The starting design, an antibody Fv, sat across a largely helical surface of a putative addiction module antidote protein from Pseudomonadota, touching it with both the heavy chain (HC) and the light chain (LC). All structures and effects on binding were computed rather than measured.

Target: MKKEKFSRLDPAEFLETEEEMRLYLQITLEENGIKSFQRALGTVARARGMNELAEKTGLGRQNLYKALTEEANPKIETISKVVEALGMKLTVSA

Starting design: VH: QVQLVESGGGLVKPGGSLRLSCVSSGFDFFYNNMSWVRQAPGGGLEWVANIYPEEGDIYYVDSVKGRFTSSRDNTKNSLFLQLNSLRAEDTGIYYCTRKTPLRFNWGQGTLVTVSS VL: DVVLTQSPLSLPVILGQPASISCRSSQSLVNQIGITALNWFQQRPGQSPRRLIYKASKRDSGVPERFSGSGSGTDFTLEISRVEAEDVGIYYCMQNLYQPYTFGQGTKVEIK

Numbering is sequential along each chain, and residues without an HC or LC prefix belong to the target. At the centre of the site, E13 formed a salt bridge with HC K99 and hydrogen bonds with HC N33 and LC Y101. On one side, LC I33 and LC I35 covered F14, E20, L23 and Y24, while LC K55 paired with E16 and E20. On the other, CDR-H1 lay against M50, R61 and Y65.

The first variant, LC N31F in CDR-L1, raised predicted affinity. The asparagine had only grazed F14, whereas the phenylalanine packed against L9, P11, F14 and Y24. Covering this hydrophobic patch probably outweighed the contacts lost elsewhere, including those of LC A37 and LC N96 with F14. The edit was carried forward.

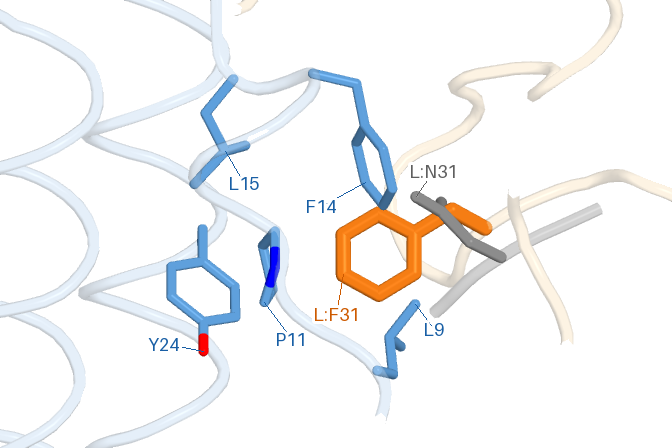
LC N31F is shown with L9, P11, F14 and Y24, with the old side chain in gray, the new in orange and target residues in blue. The close-ups each come from a single predicted structure, whose polar contacts are dashed; the text follows the consensus of the predictions, so the two can differ.

Combining HC D28I with HC Y31D left predicted affinity about level with the best design so far. HC I28 gave up the salt bridge to R61, and HC D31 only brushed M50, R61 and Y65, where the tyrosine had packed. New contacts, such as HC F30 against R61, may have compensated. Neither edit was kept.

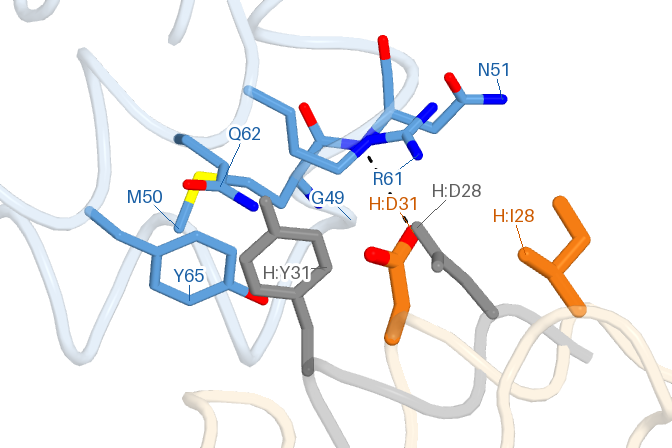
HC D28I and HC Y31D are shown with M50, N51, R61 and Y65.

Predicted affinity fell with LC I33K and LC K58R, and both were discarded. The isoleucine had rested on E20 and L23, but its replacement scarcely reached L23, while LC R58 preserved the salt bridge to E16. Lost nonpolar packing at LC position 33 was the likelier cause, although the edits were not tested separately.

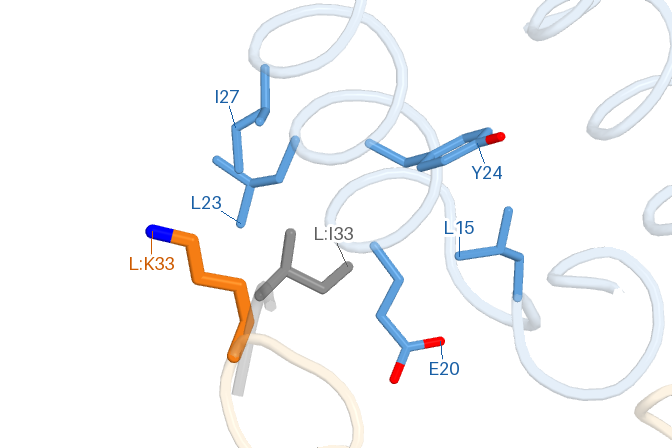
LC I33K is shown beside E20, L23, Y24 and I27.

LC I35N caused a large fall in predicted affinity and was rejected. The isoleucine had packed against F14 and E20, and a polar amide is plausibly a poor partner for the F14 ring. The variant could not be placed reliably on the target, however, so its contacts were unknown and this explanation remained tentative.

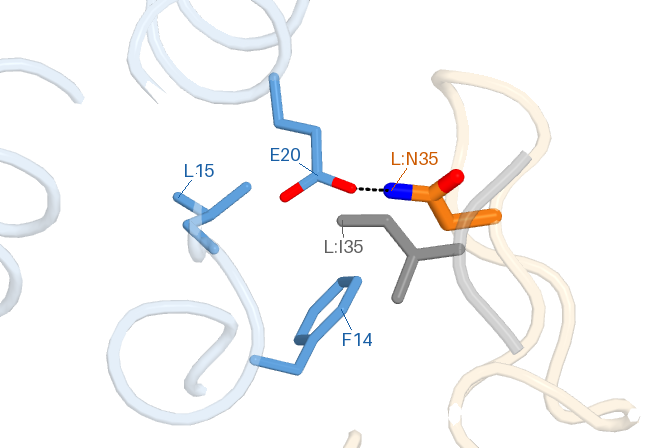
LC I35N is shown with F14, L15 and E20.

Together, HC L102G and LC F31D made little difference to predicted affinity and were not retained. The glycine lost the leucine's contact with E16, and the aspartate held only L9 of the hydrophobic patch. Meanwhile, HC Y31 and HC P53 gained packing on R46, and HC D57 formed a salt bridge with R39. These gains may have offset the losses, so the ring at LC position 31 did not appear indispensable.

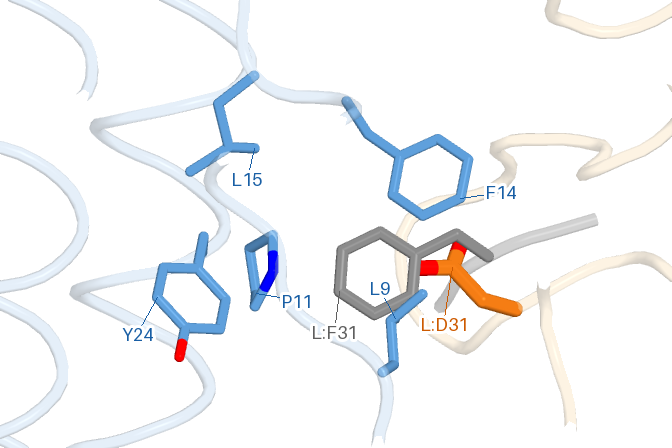
LC F31D is shown with L9, P11, F14 and Y24.

With HC L102F, predicted affinity held steady. The phenylalanine lay against E16 as the leucine had, and the larger side chain found no additional partner. The leucine stayed.

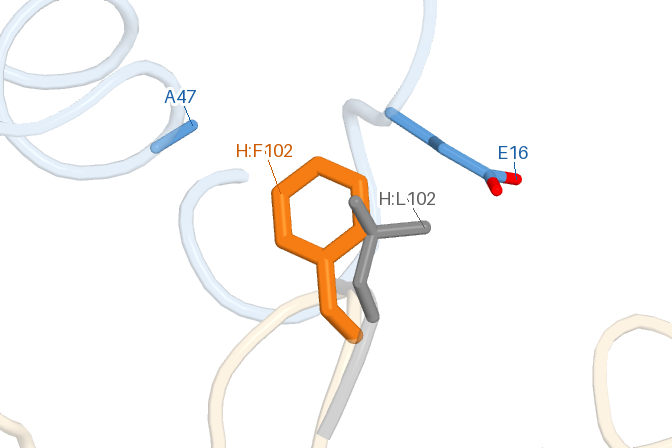
HC L102F is shown near E16 and A47.

HC Y31W also left predicted affinity essentially unchanged and was set aside. Tryptophan reproduced the tyrosine's packing on M50, R61 and Y65 but lacked its hydrogen bonds to the backbone of R61 and Q62. Those bonds may have contributed little, or a new one between HC D28 and N51 may have made up for them.

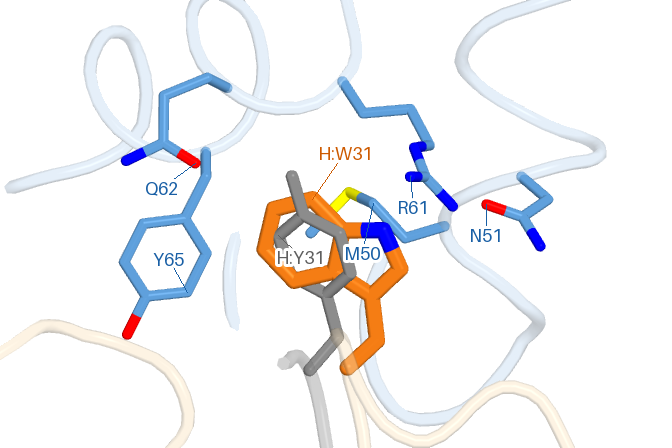
HC Y31W is shown among M50, R61, Q62 and Y65.

The edit HC D28E had no clear effect on predicted affinity. The longer acid kept the salt bridge to R61 and added packing and a hydrogen bond with N51, while HC Y52 lost contact with R8. Polar contacts often yield little net gain because they replace bonds to water. The aspartate remained.

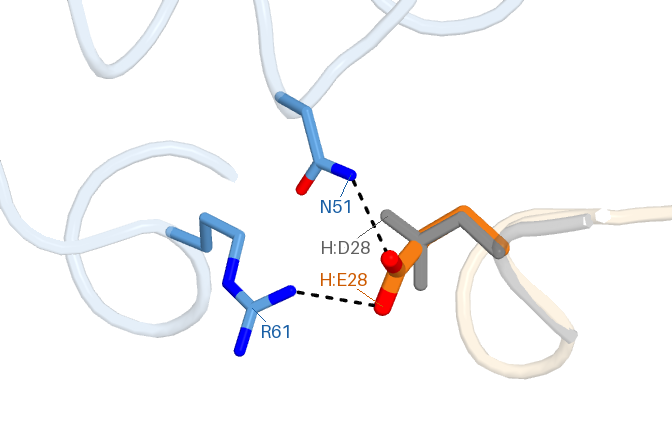
HC D28E is shown with N51 and R61.

Predicted affinity rose when HC P101A and HC L102S were introduced together in CDR-H3. The alanine retained the proline's contacts with F14, L15 and E16 but not those with A12, E13 and A47, and the serine still touched E16. LC A37 and LC N96 regained their packing on F14, while LC K55 lost its own. Smaller residues may have let the loop settle more comfortably, but the contacts did not clearly explain the rise, and neither edit could be credited alone. Both joined LC N31F in the best design so far.

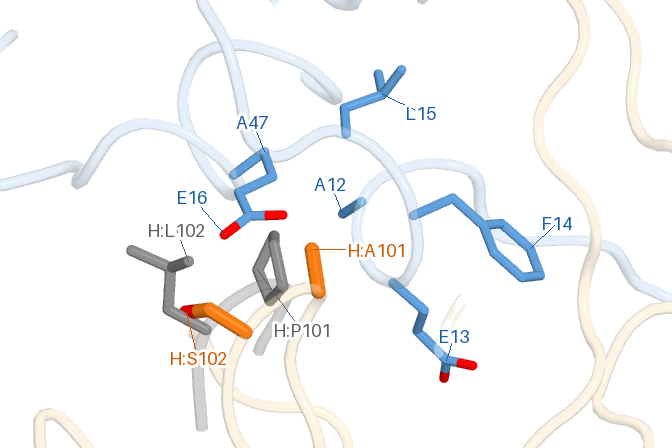
HC P101A and HC L102S are shown with A12 through E16 and A47.

On that background, LC Y98E barely moved predicted affinity and was not adopted. The tyrosine had only skimmed S7, and the glutamate made no lasting contact. A backbone hydrogen bond from LC Q99 to S7 also disappeared, suggesting that this edge of the interface mattered little.

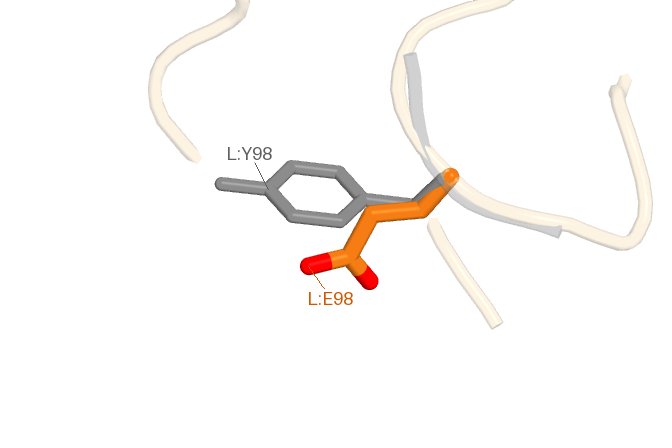
LC Y98E is shown with no target residue close enough to be drawn.

HC A101Y lowered predicted affinity. Like the alanine, the tyrosine contacted F14, L15 and E16, and it added a hydrogen bond between its backbone and that of E13. However, packing was lost between HC N33 and E13, HC S102 and E16, and LC N96 and F14. The bulky ring probably displaced its neighbours, and the alanine was kept.

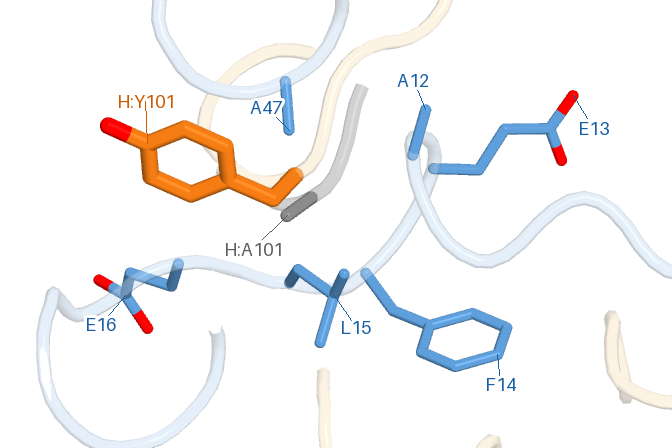
HC A101Y is shown alongside E13, F14, L15 and E16.

Predicted affinity was much the same after HC D57S in CDR-H2. A hydrogen bond replaced the salt bridge to R8, and new contacts linked HC D28 to N51 and LC L97 to L9. A neutral polar partner thus seemed adequate for R8, but the edit was not carried forward.

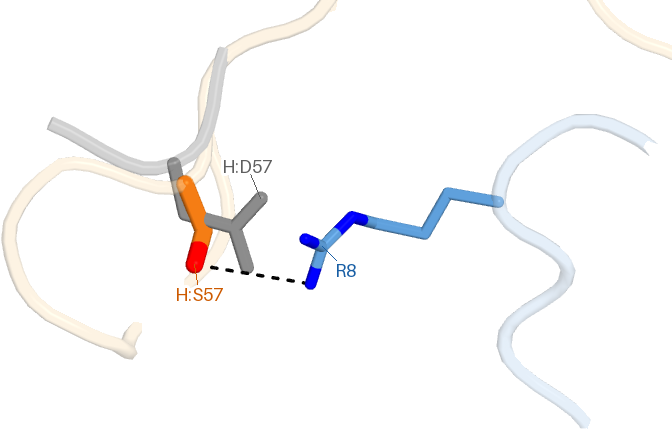
HC D57S is shown with R8.

HC Y31D, this time alone, produced no appreciable change in predicted affinity. In place of the tyrosine's aromatic packing, the aspartate formed a salt bridge with R61 and hydrogen bonds with Y65 and the M50 backbone, while still resting against M50. Polar pairing apparently served about as well as a ring beside this arginine. The tyrosine stayed.

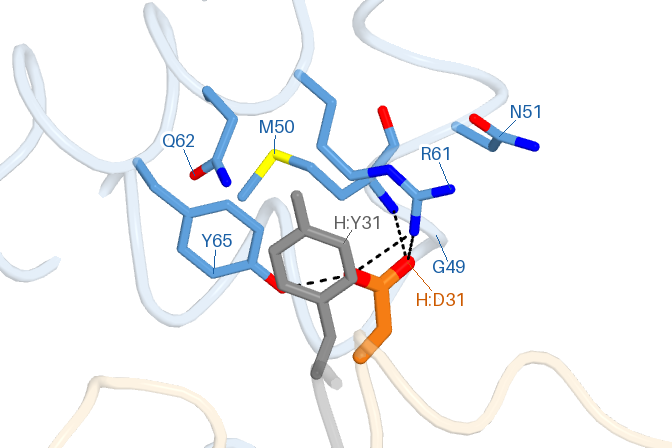
HC Y31D is shown with M50, R61 and Y65.

Pairing HC Y31D with LC Y101W likewise left predicted affinity level, and neither edit was kept. Here the aspartate replaced the tyrosine's packing with just the R61 salt bridge, and LC W101 lay against E13 instead of hydrogen bonding to it. Gains elsewhere, including HC F30 against R61, may have balanced these exchanges.

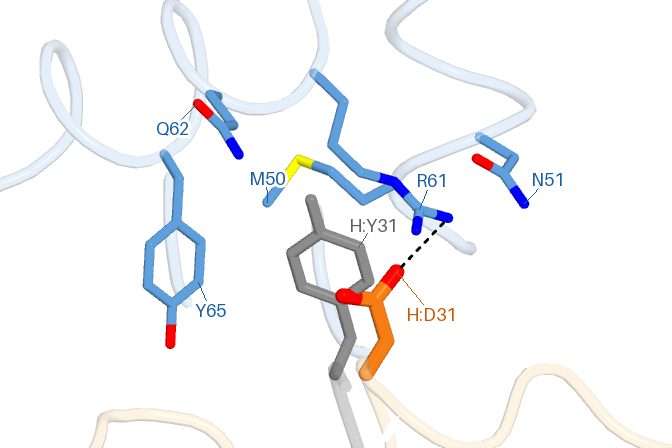
HC Y31D is shown with M50, N51, R61, Q62 and Y65.

HC T100L in CDR-H3 raised predicted affinity and was retained. The threonine had hardly touched E13, whereas the leucine packed against A12, R46 and A47. Hydrogen bonds to R46 appeared from HC N33 and the HC Y31 backbone, and HC A101 left F14, L15 and E16 to form a backbone hydrogen bond with A12. The leucine probably suited the nonpolar surface offered by the alanines and the aliphatic stem of the arginine.

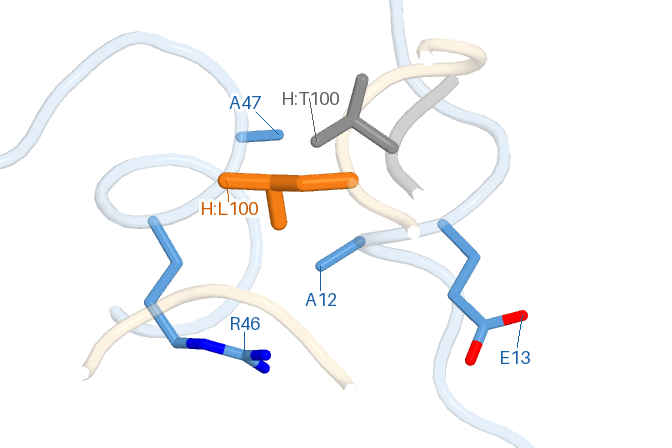
HC T100L is shown with A12, E13, R46 and A47.

With HC L100W, predicted affinity fell, and the leucine was kept. Tryptophan still packed on R46 and A47 and bonded to the R46 backbone, but it lost A12. The hydrogen bonds from HC Y31 and HC N33 to R46, and from HC S102 to E13, also disappeared, suggesting that the indole was too large for this space.

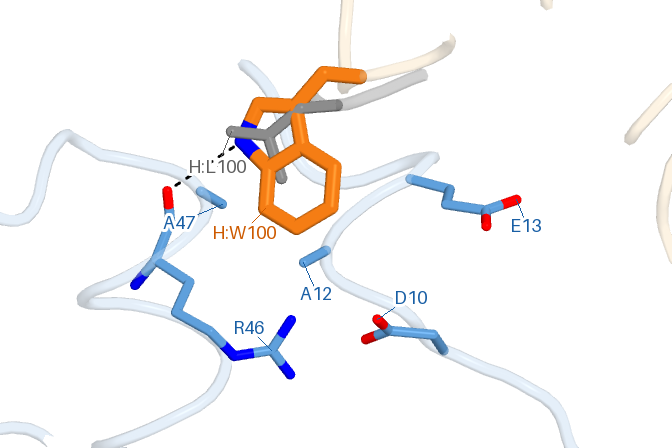
HC L100W is shown with D10, A12, E13, R46 and A47.

The best design overall carried LC N31F, HC T100L, HC P101A and HC L102S. Its predicted affinity was far above that of the starting design, and its interface was modelled with confidence.

Final design: VH: QVQLVESGGGLVKPGGSLRLSCVSSGFDFFYNNMSWVRQAPGGGLEWVANIYPEEGDIYYVDSVKGRFTSSRDNTKNSLFLQLNSLRAEDTGIYYCTRKLASRFNWGQGTLVTVSS VL: DVVLTQSPLSLPVILGQPASISCRSSQSLVFQIGITALNWFQQRPGQSPRRLIYKASKRDSGVPERFSGSGSGTDFTLEISRVEAEDVGIYYCMQNLYQPYTFGQGTKVEIK

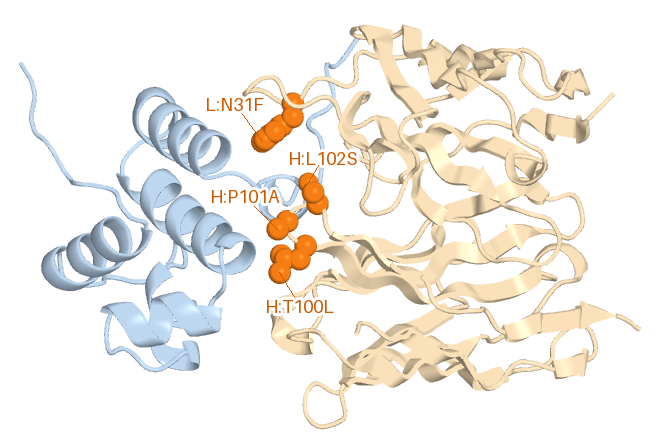
The final complex is shown with the target in pale blue, the binder in pale orange and the side chains that differ from the start as orange spheres.

Overall, the predictions favored hydrophobic packing around a polar centre. In CDR-L1, this meant isoleucines at LC positions 33 and 35 over F14, E20 and L23, and phenylalanine rather than asparagine at LC position 31, facing L9, P11 and Y24. In CDR-H3, it meant a medium-sized aliphatic side chain at HC position 100 against A12, R46 and A47, followed by the small pair HC A101 and HC S102. HC N33, HC K99 and LC K55 supplied polar and charged partners for the acidic D10, E13, E16 and E20, although no edit tested their importance. HC position 31 accepted either an aromatic ring or an acid, and HC positions 28 and 57 and LC position 98 tolerated the changes tried. The predictions argued against bulky aromatics at HC positions 100 and 101, and against polar replacements for the CDR-L1 isoleucines, above all LC I35.